The target was a bacterial integron gene cassette protein: MNQAIHFKTSMFDVSKEKENPINPIYGLSLLEWLRKKLEGRIDITEPDAEDWGWFSELEYEGNNYLIGACAFFEKGDDSTSEIEWVFQVHKHRNLKEKLFGQNKMTDSDGCFLFFKGLFDQEPGIKEVGVA

The starting design was a 65-residue minibinder: DEELKKETVSLIRNTIGTKDFNEIMKEAIPIFKRYHGNNEEKLRVLLAQFFYWYASVKREIEENQ

Structure prediction before any mutation:
Amino acid sequence: MNQAIHFKTSMFDVSKEKENPINPIYGLSLLEWLRKKLEGRIDITEPDAEDWGWFSELEYEGNNYLIGACAFFEKGDDSTSEIEWVFQVHKHRNLKEKLFGQNKMTDSDGCFLFFKGLFDQEPGIKEVGVA
Amino acid sequence: DEELKKETVSLIRNTIGTKDFNEIMKEAIPIFKRYHGNNEEKLRVLLAQFFYWYASVKREIEENQ
Repeated sequence: MNQAIHFKTSMFDVSKEKENPINPIYGLSLLEWLRKKLEGRIDITEPDAEDWGWFSELEYEGNNYLIGACAFFEKGDDSTSEIEWVFQVHKHRNLKEKLFGQNKMTDSDGCFLFFKGLFDQEPGIKEVGVA
Repeated sequence: DEELKKETVSLIRNTIGTKDFNEIMKEAIPIFKRYHGNNEEKLRVLLAQFFYWYASVKREIEENQ
């Protein structure tokens, strides 16, 4: 059951990110890049902080999702190197759907596959896998 | 690996609010190693899954408030 995408990239200098006010954890650069890349195609909310990373919200094909990003980077690490990233896709389900086990997130989820395909096609992103 | 997931999610639920994300992740790593040893590829996948499980628990808690 795959709800996350992991990959390696050196595309982003995460040391230049706005500080996460909750936890010194990185991930903002990926979401900002996605917002710009998909501008006019998918409305992605301005990223907000969590203690596990950064998140945005979007609607895709009639469903609401939270997308999350975290870079495996600690202060003092080489920000110009290839860094491991985790990207998460969380499908929102209403109370009825949850109660009756309906509309669950699957490996064939359209939103998940959209982002998987986007990362697969990006030249600067390597070793894309699902988790 | 449903047992590993159950154990990890139980750890998250029992410690969220009293330990921070980094502390909980450090406690989860020994669990992962107990099931899969030092298999780097499996640990890499499990760390990605940990981020997902942690975020899911956080969302569940927030939705119930």

The site centred on the target's β-strands, including H6, V86 and Q88, bordered by loops bearing aromatic W52 and F72 and several acidic residues. The binder laid its third helix across this surface, with R44 near target E84 and E127 at one end and K58 near target E50 and D51 toward the other. Its second helix contributed F21 and N22. All structures and binding outcomes here were computed, not measured. Each candidate was compared with the reference, the best design up to that point.

Y52A, midway along the third helix, was predicted to improve binding greatly. The tyrosine had rested against target Q3, Q88 and H90, whereas alanine only grazed Q3, A4 and Q88. Meanwhile binder F51 gained contact with target G68 and F87, and binder R59 formed a hydrogen bond to target H90. The bulky ring had probably kept the helix from settling against the strands. This candidate became the reference.

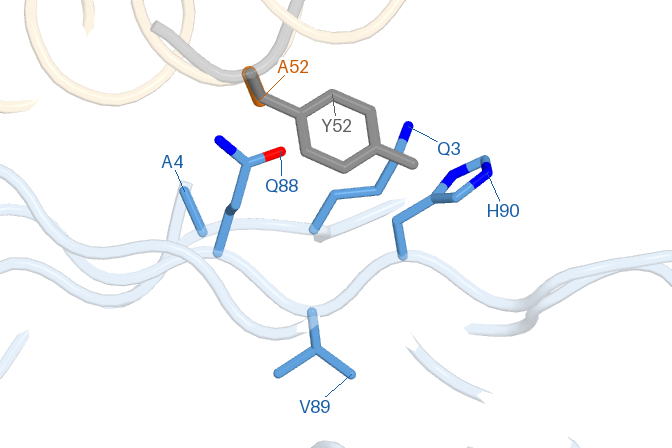
Y52A beside target Q3, A4, Q88 and H90, with the old side chain gray, the new one orange and target residues blue. Here and below, any dashes link polar atoms that lie close in one sampled model; the text counts only contacts that most of the models share.

With F21Y, in the second helix, predicted affinity fell. Both rings lay against target I25 and W52, but tyrosine lost the contact with target D51, and binder F51 parted from target F87. The added hydroxyl may have been awkward to accommodate beside a largely nonpolar patch.

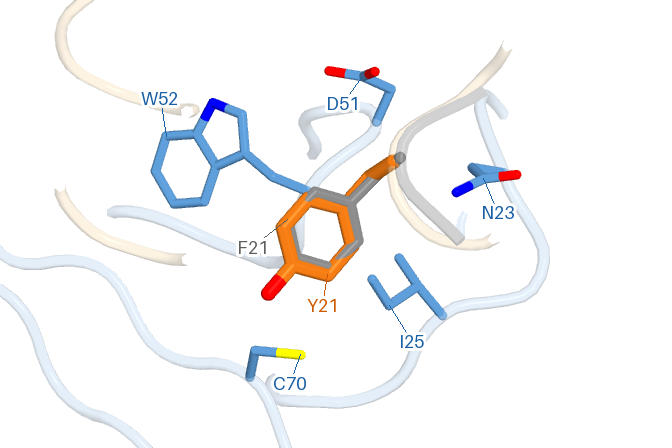
F21Y with target I25, D51 and W52.

The neighbouring replacement N22L was predicted to be very harmful. In the reference, asparagine only brushed the target loop at N23, P24 and I25. Leucine pressed against N23 and I25, and binder D20 gained a hydrogen bond to target N23, while binder F51 lost target F87. The loop may prefer a small polar partner, though these contacts hardly explained so large a penalty.

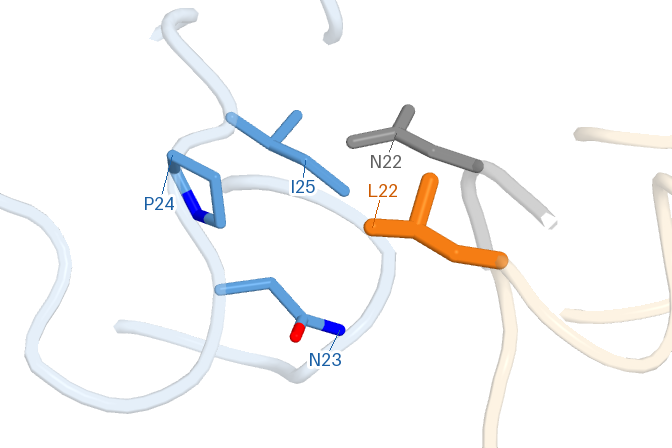
N22L beside target N23, P24 and I25.

F51V, in the third helix, was expected to enhance affinity. Phenylalanine had spread across target W52, G68 to C70 and V86 to Q88; valine met only target F72 and V86. As at position 52, a compact side chain apparently fitted the strands better than a ring that touched more of them. The replacement joined Y52A in the reference.

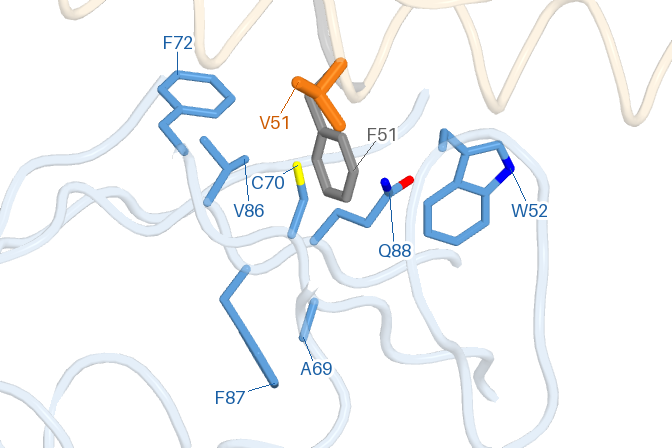
F51V among target W52, C70, F72, V86 and Q88.

N39D, in the loop before the third helix, was predicted to be harmless. Neither residue made lasting contact with the target, so the new charge presumably had little to act on. The reference was unchanged.

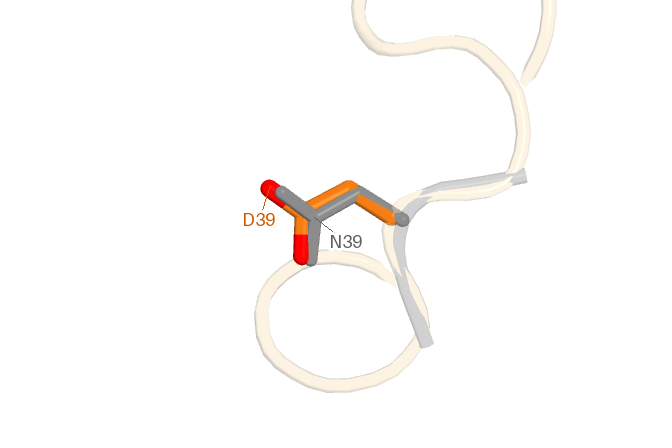
N39D, with no target residue near enough to be drawn.

Predicted affinity also held about level with S56E, in the third helix. Serine had skimmed target N2, and glutamate made similarly faint contact with target H90. The position seemed peripheral enough to accept a longer, charged side chain, but the replacement was not retained.

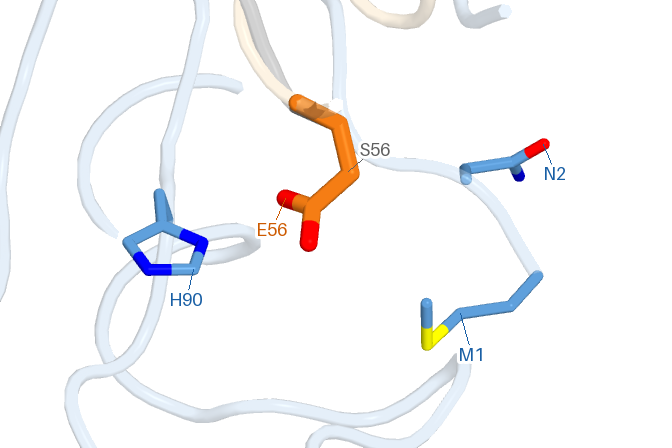
S56E near target M1, N2 and H90.

For K5M+G17H+R59E, the predicted effect was negative. Binder positions 5, in the first helix, and 17, in a loop, had no stable target contact before or after. At position 59, glutamate stayed against target H90 but lacked the hydrogen bond that arginine made to target N2 in this reference. Binder K58 also lost its packing against target D51. Charge reversal near the acidic loop was a plausible cause, although it was not tested alone.

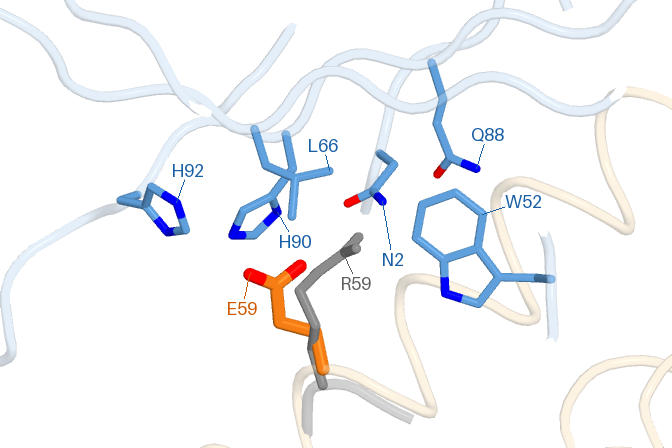
R59E with target N2, W52, L66 and H90.

K5E+K58S+R59P was predicted to impair binding severely. Position 5 again stayed clear of the target. Serine at 58 gave up the salt bridges to target E50 and D51 and scarcely reached W52, while proline at 59 lost target N2 and H90. The salt bridge from binder E63 to target K98 also disappeared. Lost charge pairing and proline's disruption of helical hydrogen bonding could both have contributed.

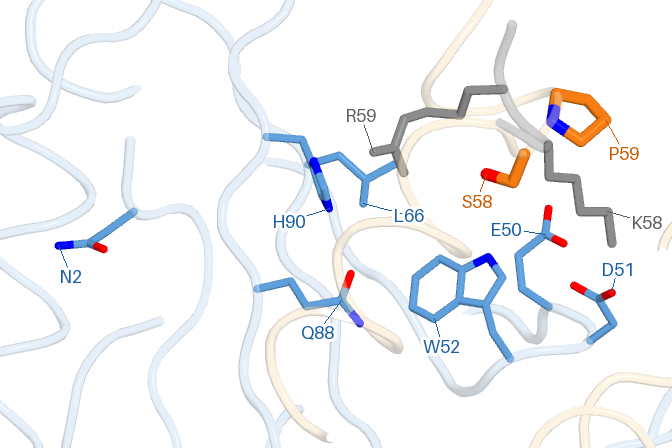
K58S+R59P with target N2, E50, D51, W52 and H90.

Predicted affinity fell sharply with A48N, in the third helix. Alanine had nestled against target H6 and V86. Asparagine kept V86, exchanged H6 for F72 and hydrogen-bonded to target E84. One turn away, however, binder R44 lost its packing against target H6 and K8 and its hydrogen bond to the E127 backbone. The larger polar group appeared to win its own bond at its neighbour's expense.

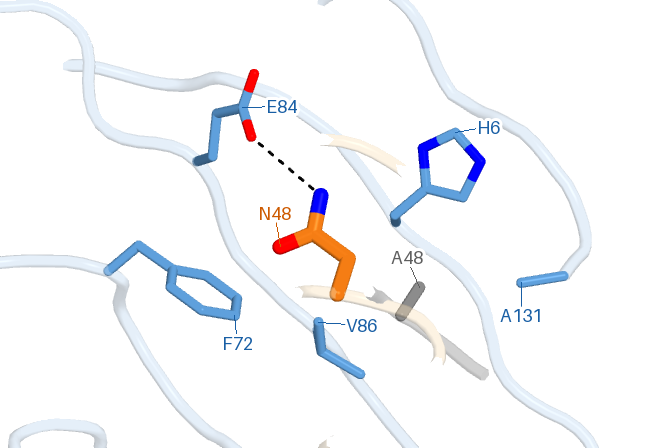
A48N among target H6, F72, E84 and V86.

D20T+E41K+Q49K was predicted to be helpful. Loop position 20 and third-helix position 41 had no persistent target contact in either form, and lysine at 49 lay against target A131 as glutamine had. Binder N22 gained a hydrogen bond to target N23. Each replacement made the binder more positive, which may have suited the site's acidic borders, but none could be credited individually. All three entered the reference.

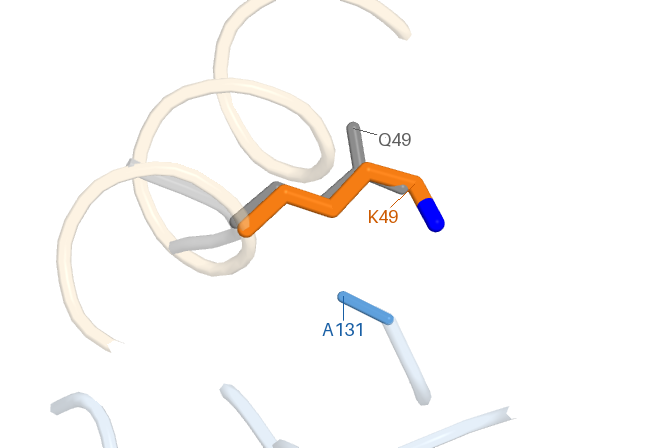
Q49K beside target A131.

F21T+R44M+Y54N was expected to reduce affinity greatly. In the reference, F21 met target I25 and W52, R44 formed salt bridges to target E84 and E127, and Y54 lay against target W52 while hydrogen-bonding to D51. The candidate was modelled in a different orientation: T21 moved to target F72 and E84, M44 to the region of target W52, L66 and Q88, and N54 to the edge of target F72. Removing several anchors together probably left too little to specify the original placement.

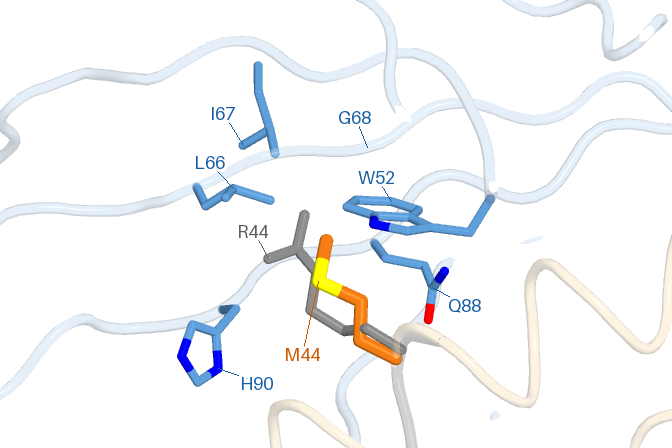
R44M with target W52, L66, Q88 and H90, the old binder superimposed on the new pose.

The predicted effect of M25R+V51P+S56Q was strongly negative. Binder M25, in the second helix, had touched target F72, and V51 had touched both F72 and V86; S56 had no regular partner. The candidate could not be placed reliably, so its contacts were unknown. A charge beside a nonpolar patch and a proline within the main binding helix were both reasonable suspects.

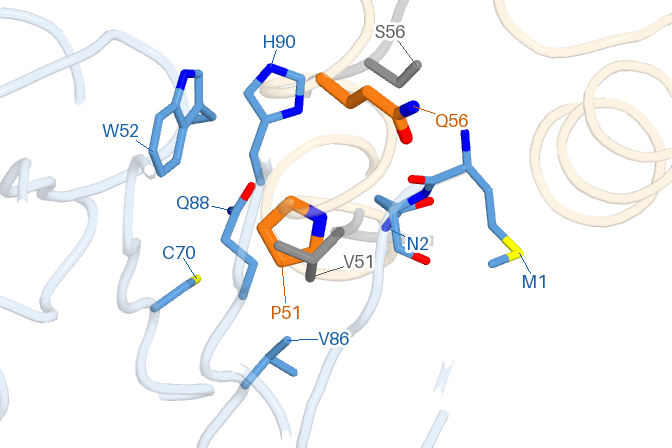
V51P+S56Q with target N2, W52, C70, V86 and H90.

R44F alone was predicted to be highly harmful. Besides its salt bridges, arginine had hydrogen-bonded to target H6 and the E127 backbone, despite the like charge of target K8 nearby. No dependable arrangement emerged for the candidate. A phenyl ring offers neither charge nor hydrogen-bond donors, which suggested that this polar network was central to holding the helix.

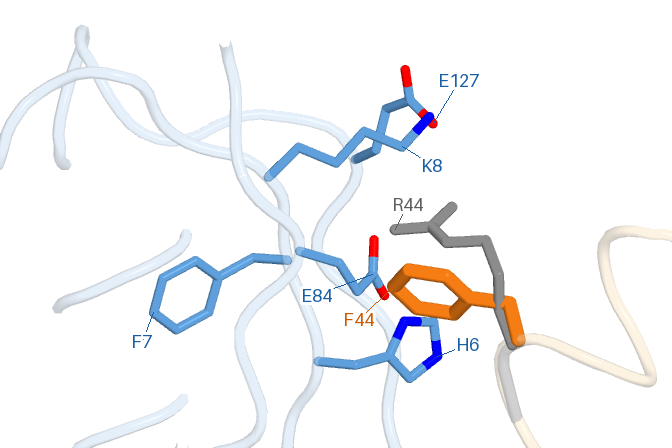
R44F overlaid on the earlier design's pose, with target H6, K8, E84 and E127.

L47W, in the third helix, was predicted to impair binding. Tryptophan met target F72 as leucine had, but binder M25 lost that residue and binder R44 lost its hold on target H6. A new contact between binder F21 and target D51 evidently did not compensate. The large indole may have crowded its neighbours out of position.

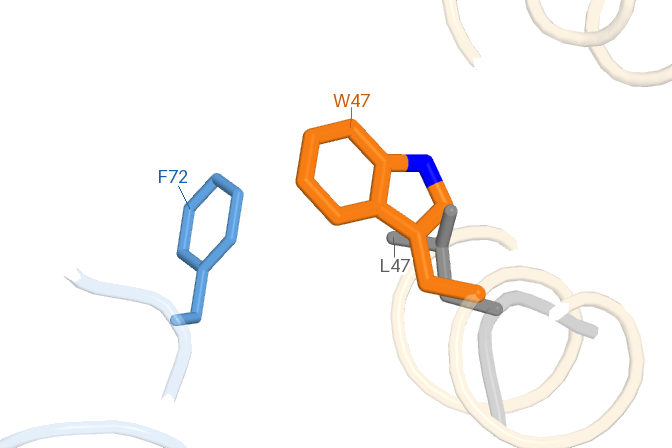
L47W beside target F72.

R59I left predicted affinity essentially unchanged. Isoleucine gave up the hydrogen bond to target H90 but lay against both H90 and L66. Binder V9, F21 and A52 gained contacts with target M1, D51 and N2, respectively, while binder M25 lost target F72. Added packing may have balanced the losses, implying that position 59 did not require a positive charge. The reference kept arginine.

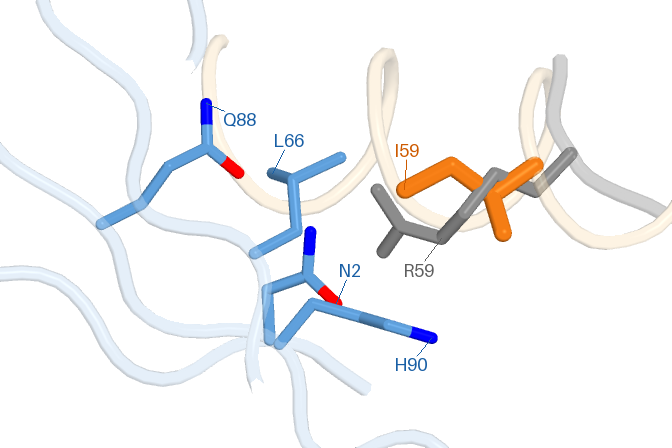
R59I with target N2, L66, Q88 and H90.

A48S was expected to reduce affinity. Serine preserved alanine's contacts with target H6 and V86, and binder F21 gained target D51, but binder R44 no longer lay against target H6. Together with A48N, this suggested a tight position where even a small polar addition disturbed the nearby arginine.

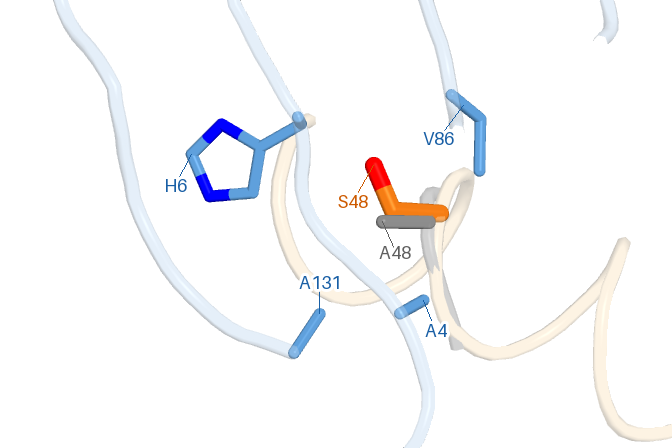
A48S among target A4, H6, V86 and A131.

The best design overall carried D20T+E41K+Q49K+F51V+Y52A and was predicted to bind far better than the start: DEELKKETVSLIRNTIGTKTFNEIMKEAIPIFKRYHGNNEKKLRVLLAKFVAWYASVKREIEENQ

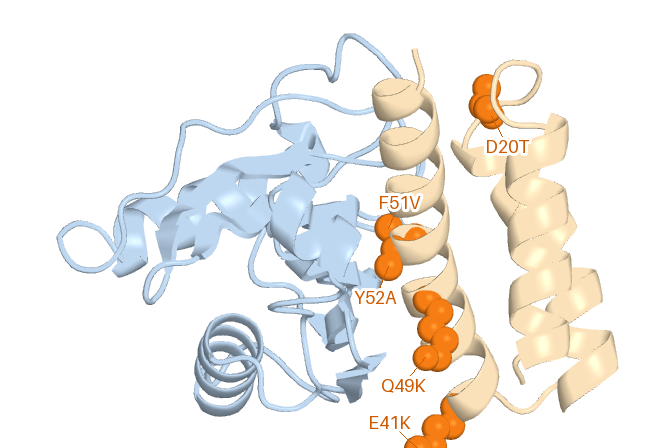
The final complex, with the target pale blue, the binder pale orange and side chains that differ from the start as orange spheres.

The predictions favored a helix with a compact nonpolar centre and charged anchors on either side. At the centre, binder A48, V51 and A52 suited the target's strands, with L47 and M25 against target F72. On one side, binder R44 paired with target E84 and E127. On the other, binder K58 and Y54 engaged the target's E50 to W52 loop, although these two were replaced only in combinations. The second helix did better with phenylalanine at 21 and asparagine at 22, position 59 accepted arginine or isoleucine, and a more positive surface may have helped. The predictions disfavored large rings at 47, 51 and 52, polar groups at 48, loss of the arginine at 44 and, less certainly, an acid at 59 or proline within the binding helix.